The target is an anti-sigma factor antagonist from an Oscillospiraceae bacterium.

Target sequence: MIKNEYRFEAKKRDWLLLVRLFGEIDHHSAAYLREELDKLILKERPKRLVLDLSCIEFMDSAGLGLLLGRLRLMRDIGGVMALTRPNKGILKILRLSGMERFMEIDGEQAKGDR

Starting minibinder sequence: MTEKEQAIKFQLKTLRDFIKEIKENIAKAKADPGNFKKYALGALHTHNDRELLLEVAPPEVLEELKKEVKEVRKEIKEIMAQ

Folding the sequences together gives this model.
């Protein structure tokens, strides 16, 4: 019997919080992840949050909402957010949504003119 | 289709999906008073995410959705006042 559930793994090193997300992000899993990630971010108050998307196979508007909400929270505490290892489909969604203007993607700096 | 036009169409679809979800949660809150707070908070969360996406939206998207966004902002204020 396979039990599917959405989860994340987190590692903190000094000012960096690295979070790997798993599975598909839909309306229900995004609500859970929002609450748990907010608790973690507010507890650790990192200067840099990195979301690793290598284990995310699909993302819709709920997934974009999750990313946007964490961007807002990081801005509120004076930190920055970055994304790493999106697959081709996820990367296209990120580019079409304009996320490159506000955060580093795939370990590369954001475009210089913001 | 240009890359700019693709981005506009994608963002319009995404923002309309958010608006639809907000309205669905508001309708559920009205239809189920025993779970009002649950659904109203769900609408508020999606509303907040949509507001952030509007910060990165191009002027063409903002103008196209102007009336829909204004209406939804009003609905959110009304349900939060209850």
């Amino acid at each position: 019997m396979i039990k599917n559930e959405y989860r994340f793994e987190a590692k903190k090193r000094d000012w960096l919080l690295l979070v790997r997300l798993f599975g598909e992000i839909d309306h229900h899993s995004a609500a859970y992840l929002r609450e748990e990630l907010d608790k973690l971010i507010l507890k650790e108050r990192p200067k840099r949050l990195v979301l690793d998307l290598s284990c995310i196979e699909f993302m819709d508007s709920a997934g974009l909402g999750l990313l946007l909400g964490r961007l807002r929270l990081m801005r509120d505490i004076g930190g920055v957010m970055a994304l790493t290892r999106p697959n081709k489909g996820i990367l296209k969604i990120l580019r079409l949504s304009g996320m490159e203007r506000f955060m580093e993607i795939d370990g590369e700096q954001a475009k210089g003119d913001r | 289709m240009t890359e700019k036009e693709q981005a506009i169409k994608f963002q319009l679809k995404t923002l309309r999906d958010f608006i639809k979800e907000i309205k669905e949660n508001i309708a559920k809150a009205k239809a189920d008073p025993g779970n009002f707070k649950k659904y109203a908070l769900g609408a508020l969360h999606t509303h907040n995410d949509r507001e952030l996406l509007l910060e990165v939206a191009p002027p063409e998207v903002l103008e196209e959705l102007k009336k829909e966004v204004k209406e939804v902002r009003k609905e959110i204020k009304e349900i939060m006042a209850q």

Every structure and outcome here reflects how a computer model sees the interface, and none is a laboratory measurement.

In the first round, what do Gln11Phe and Phe18Met together mean for binding? Both lie in the binder's first helix, where Gln11 hydrogen-bonds to the backbone of target Leu96 and Phe18 rests against target Ser61.

Prediction: reduced binding. The model cannot place this variant reliably, and the starting design remains the current lead. Phenylalanine cannot make glutamine's hydrogen bond, and methionine is more flexible than the ring it replaces, but either substitution could be responsible.

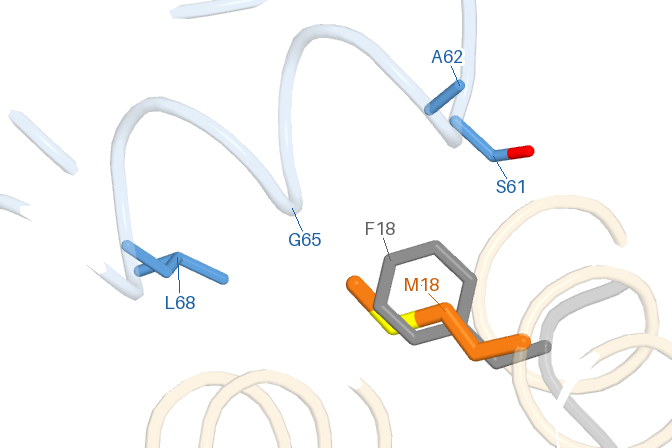
Phe18Met near target Ser61, Gly65 and Leu68, with the old side chain gray, the new one orange and target residues blue. Here and below, any dashes link polar atoms that lie close in one sampled model; the text counts only contacts that most of the models share.

Does Leu52Val make the binder hold more tightly? Leu52, in its second helix, lies against target Leu68 and Arg72.

Prediction: no, binding stays about the same. Valine reaches both partners, so a smaller hydrophobic group seems sufficient, and binder Glu55 now meets target Phe102. The substitution is not kept.

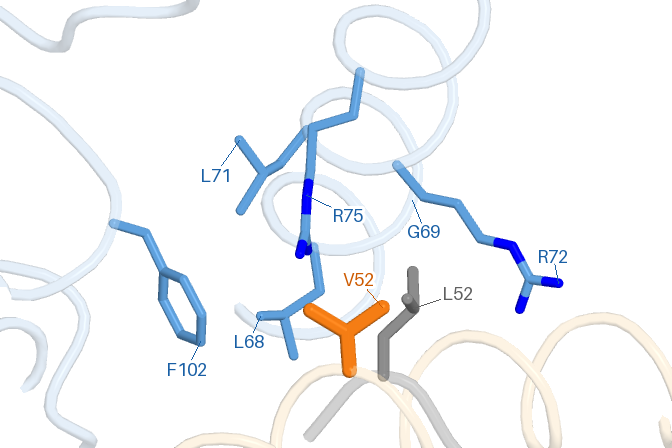
Leu52Val with target Leu68, Arg72 and Phe102.

Is Glu21Trp a good idea or a bad one? Glu21, in the binder's first helix, touches target His27 and hydrogen-bonds to it.

Prediction: a good idea, as affinity rises. Tryptophan gives up the hydrogen bond but covers target His27, Ser61 and Ala62. Binder Asp17 gains a hydrogen bond to target Ser61, and binder Leu52 reaches target Phe102. The broad ring probably buries more surface over these small residues than glutamate could. This variant becomes the current lead.

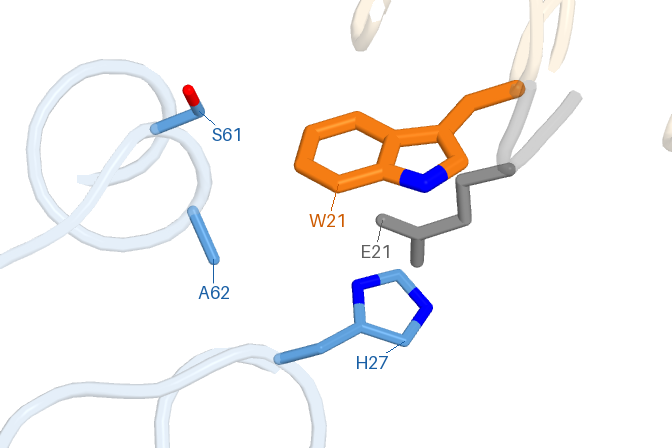
Glu21Trp with target His27, Ser61 and Ala62.

What is the consequence of Thr14Glu? Thr14, also in the binder's first helix, sits against target Ser61.

Prediction: greatly reduced binding. No dependable arrangement of the complex emerges, and the current lead stands. A longer, negatively charged side chain may be hard to accommodate between the target's acidic Asp60 and hydrophobic Leu64.

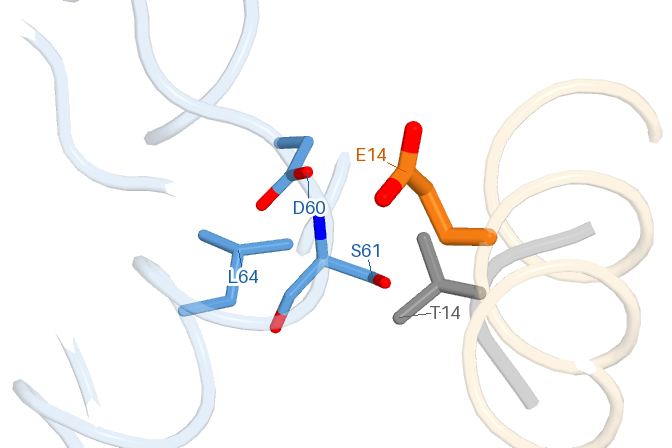
Thr14Glu with target Asp60, Ser61 and Leu64.

Would Lys13Tyr strengthen binding? The binder's Lys13 only grazes target Ser61.

Prediction: no, it binds worse. Tyrosine finds no lasting partner. Binder Asn48 gains a backbone hydrogen bond with target Arg72, but binder Trp21 loses target Ser61 and Ala62. A peripheral residue may thus influence how the helix sits, though the contacts do not show how. Lysine stays.

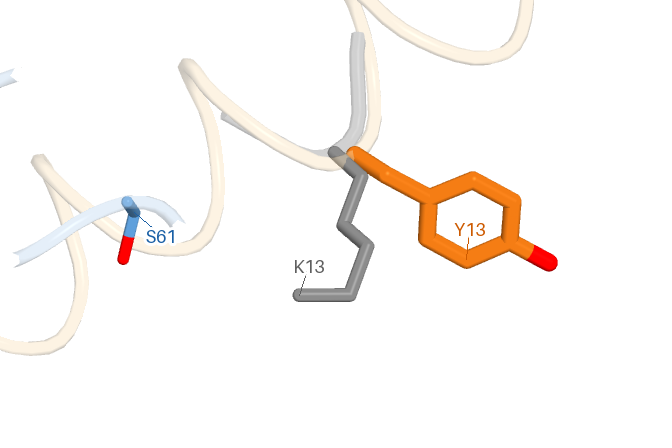
Lys13Tyr with target Ser61.

Are Thr14Val and Leu52Val a good or a bad pairing? In the current lead, Thr14 touches target Ser61, while Leu52 touches target Leu68, Arg72 and Phe102.

Prediction: a very good one, with affinity rising sharply. Val14 adds target Leu64 to its contact with Ser61, and Val52 keeps all three partners. Binder Glu55 forms a salt bridge with target Arg75 and touches Phe102, while binder Asp49 hydrogen-bonds to the backbone of target Gly69.

Replacing threonine's hydroxyl with a methyl plausibly suits the neighboring leucine, and the shorter residue at 52 may let the second helix settle. This round cannot divide the credit, and both substitutions enter the current lead.

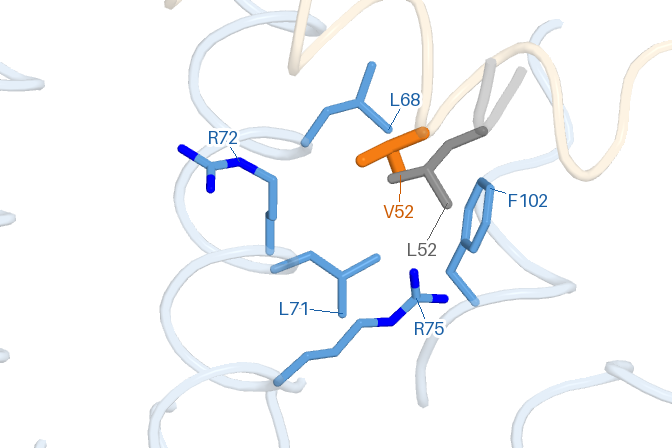
Leu52Val with target Leu68, Arg72, Arg75 and Phe102.

How does binding respond to Lys13Arg combined with Val14Gln? Binder Lys13 skims target Ser61, and binder Val14 nestles against target Ser61 and Leu64.

Prediction: much weaker binding. The model finds no convincing way to seat the binder, and neither substitution is kept. Arginine preserves the charge at 13, while glutamine, like glutamate earlier, puts a long polar group at 14. That makes position 14 the likelier cause, although the two are not separated here.

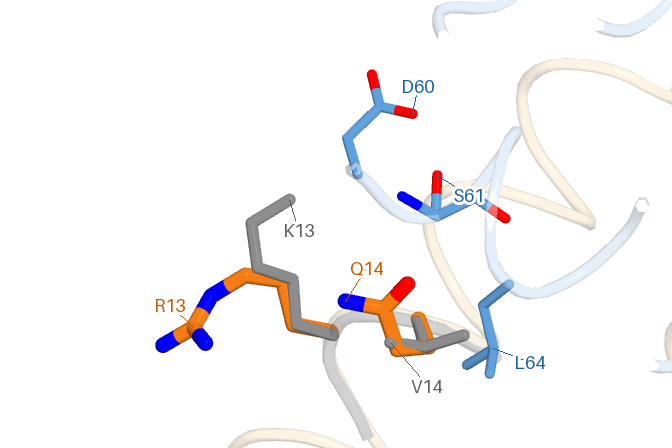
Val14Gln and Lys13Arg with target Asp60, Ser61 and Leu64.

Does Glu55Leu improve the hold? Glu55, in the binder's second helix, pairs with target Arg75 and leans on target Phe102.

Prediction: no, it binds far worse. Leucine makes no consistent contact with the target. Binder Phe18 also loses target Gly65, and binder Asp49 loses its hydrogen bond to target Gly69. Leucine might seem a natural neighbor for a phenylalanine, but the charge pair apparently matters more. Glutamate stays.

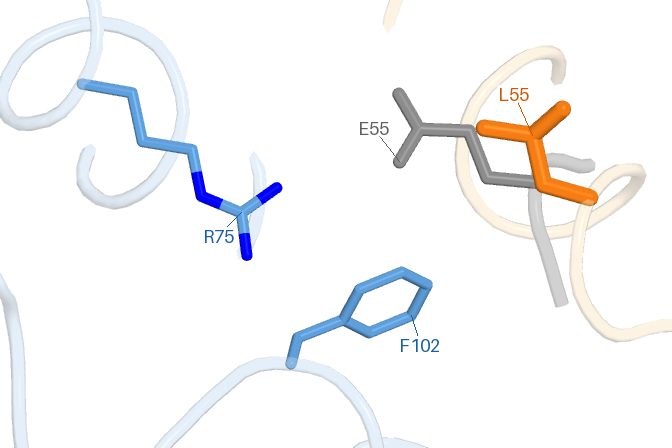
Glu55Leu with target Arg75 and Phe102.

Is it a good or a bad idea to restore leucine with Val52Leu? Binder Val52 contacts target Leu68, Arg72 and Phe102.

Prediction: a bad idea, as binding drops. Leucine keeps Leu68 and Phe102 but loses Arg72. Along the same helix, the binder's His45, Asp49 and Glu55 lose their contacts with target Arg34, Gly65 and Arg75, respectively. The extra bulk may nudge the helix out of place.

Valine is retained, and this reversal shows that it contributes to the current lead. Its neutral result in round two suggests that its value depends on Trp21, Val14 or both being present in the binder.

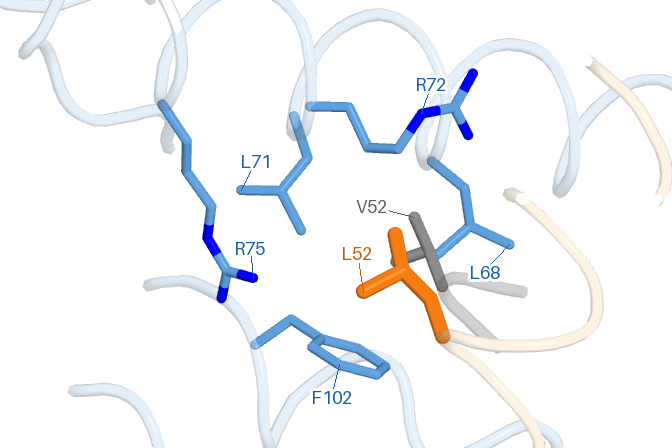
Val52Leu with target Leu68, Arg72, Arg75 and Phe102.

What does Leu53Phe do to binding? Leu53, in the binder's second helix, rests on target Leu68.

Prediction: enhanced binding. Phenylalanine has the same single partner, so no new contact explains the gain. Its larger ring may simply fill the space beside Leu68 more completely. This variant becomes the current lead.

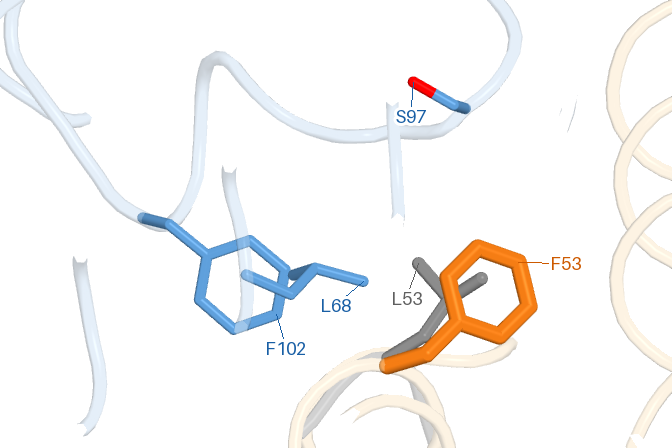
Leu53Phe with target Leu68, Ser97 and Phe102.

Will Gln11Ser give a tighter complex? Binder Gln11 hydrogen-bonds to the backbone of target Leu96 and lies against target Ser97.

Prediction: no, binding falls steeply. Serine makes only a glancing contact with Leu96. Binder Phe53 picks up target Leu64, but the binder's Ala7, Phe18 and Asn48 lose target Leu96, Leu68 and Arg72, respectively. Serine is polar but probably too short to reach the backbone. Gln11 stays, and loss of its hydrogen bond may also help explain the first round.

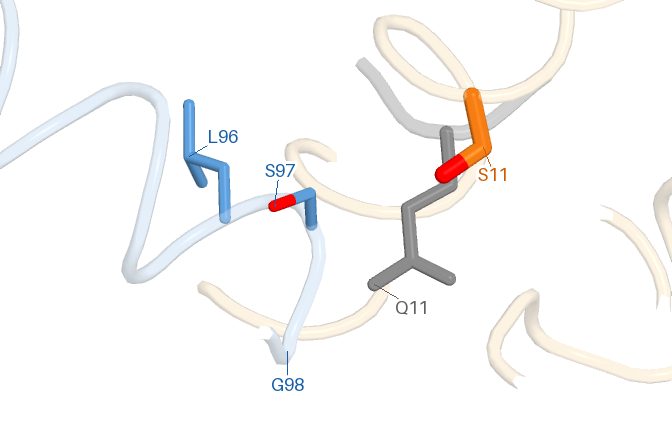
Gln11Ser with target Leu96, Ser97 and Gly98.

Is Phe10Val a good move or a bad one? Phe10, in the binder's first helix, spreads across target Leu64, Ile93, Leu96 and Ser97.

Prediction: neither, really, as binding holds steady. Valine keeps Leu96 and Ser97 while giving up Leu64 and Ile93. The contacts do not explain why this costs so little, and they show that touching many residues need not make a side chain essential. The current lead keeps Phe10.

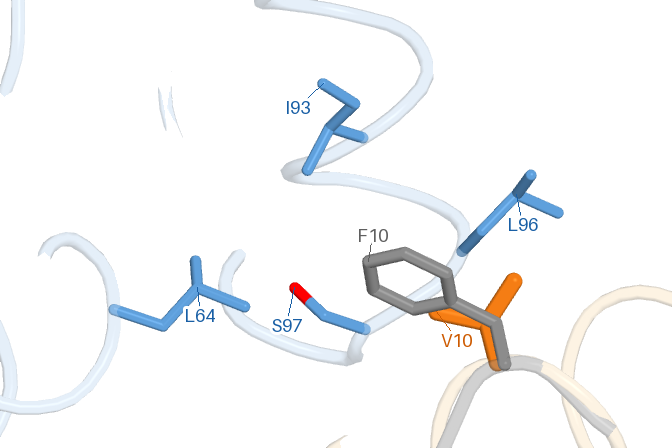
Phe10Val with target Leu64, Ile93, Leu96 and Ser97.

What follows from Val52Leu now that Phe53 is next door? Binder Val52 still touches target Leu68, Arg72 and Phe102.

Prediction: reduced binding. Leucine trades target Arg72 for Leu71, and the salt bridge from binder Glu55 to target Arg75 disappears again. Seeing that loss twice supports the inference that valine helps position the charge pair, and it stays.

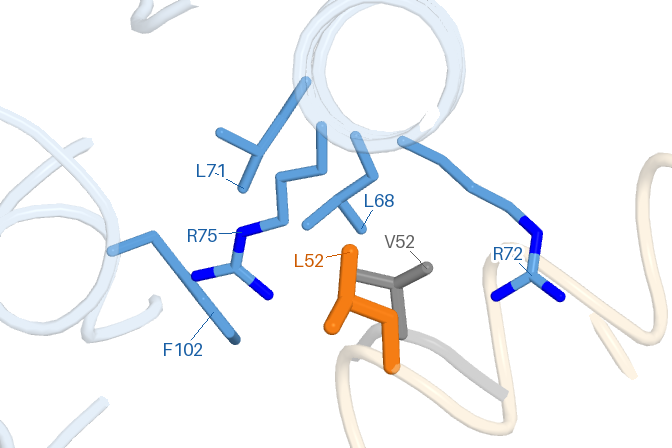
Val52Leu with target Leu68, Leu71, Arg72, Arg75 and Phe102.

Does Glu55Leu help in the design carrying Phe53? Here binder Glu55 engages the target only through its salt bridge with Arg75.

Prediction: no, binding is far weaker. Leucine just brushes target Arg72. Binder Val56 gains target Leu68, but the binder's Phe18, Asn48 and Val52 lose target Leu68, Arg72 and Phe102, respectively. The salt bridge seems to steady contacts on both helices, and the current lead is unchanged.

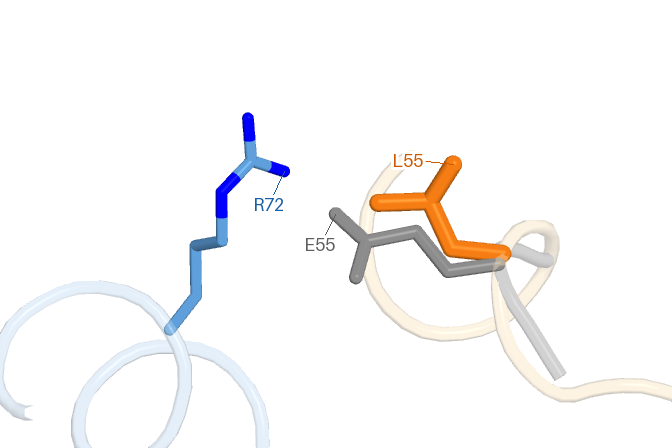
Glu55Leu with target Arg72, the old binder laid onto the new pose.

Is Glu55Arg a good idea or a bad one? It replaces the binder's partner for target Arg75 with another long, charged side chain.

Prediction: a bad idea, with a large drop in affinity. Arginine forms no stable contact, and its positive charge probably repels Arg75. Together with the leucine results, this points to a need for negative charge, so glutamate remains.

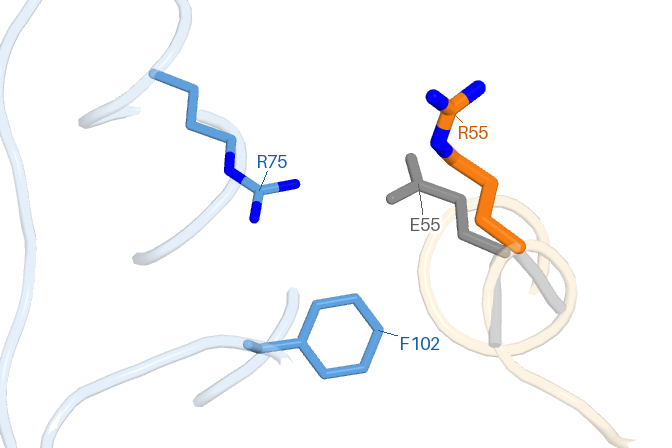
Glu55Arg with target Arg75 and Phe102.

How does Lys13Glu affect binding? Binder Lys13 still makes only a faint contact with target Ser61.

Prediction: greatly reduced binding. Glutamate has no regular partner, binder Phe18 loses target Leu68, and binder Trp21 slips off target Ser61 and Ala62, as it did with tyrosine. Removing the positive charge may hurt and reversing it may hurt more, perhaps because target Asp60 adjoins this site. No direct contact confirms that explanation, and lysine stays.

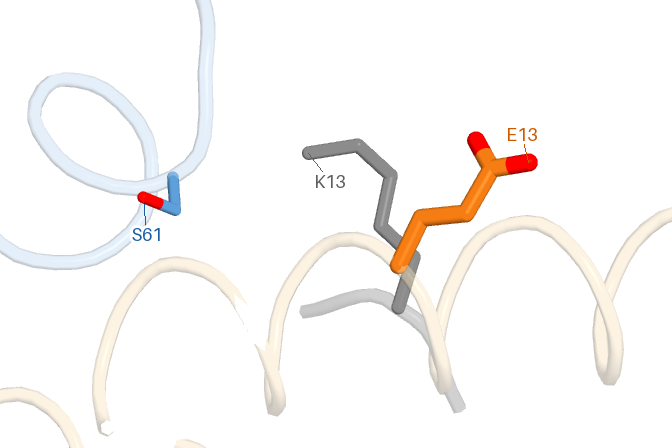
Lys13Glu with target Ser61.

The best design overall is the one from round ten, carrying Thr14Val, Glu21Trp, Leu52Val and Leu53Phe. Its interface is modelled with confidence, and it is predicted to bind far better than the starting design.

Final sequence: MTEKEQAIKFQLKVLRDFIKWIKENIAKAKADPGNFKKYALGALHTHNDREVFLEVAPPEVLEELKKEVKEVRKEIKEIMAQ

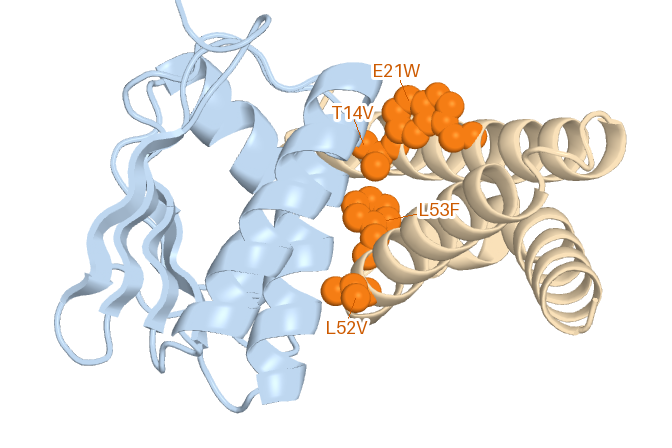
The whole final complex, with the target pale blue, the binder pale orange and side chains that differ from the start shown as orange spheres.

So what does this target want from a binder? The predictions favor two helices whose hydrophobic side chains are sized to the surface, held in place by a few polar contacts. On the binder's first helix, that means a broad aromatic at 21 over target His27, Ser61 and Ala62, a compact nonpolar residue at 14 beside target Leu64, and glutamine at 11 to reach the backbone of target Leu96. Binder position 10 tolerates either phenylalanine or valine.

On the second helix, they favor valine at 52 against target Leu68, Arg72 and Phe102, phenylalanine at 53 on target Leu68, and glutamate at 55 opposite target Arg75. The salt bridge from binder Asp49 to target Arg34 and the contacts of binder Phe18 also feature in the final model, though neither residue is changed alone.

The predictions argue against long polar side chains at binder position 14, shortening Gln11, returning to leucine at 52, and putting a hydrophobic or positive residue at 55. They also favor keeping Lys13 over tyrosine or glutamate, however little it appears to touch the target.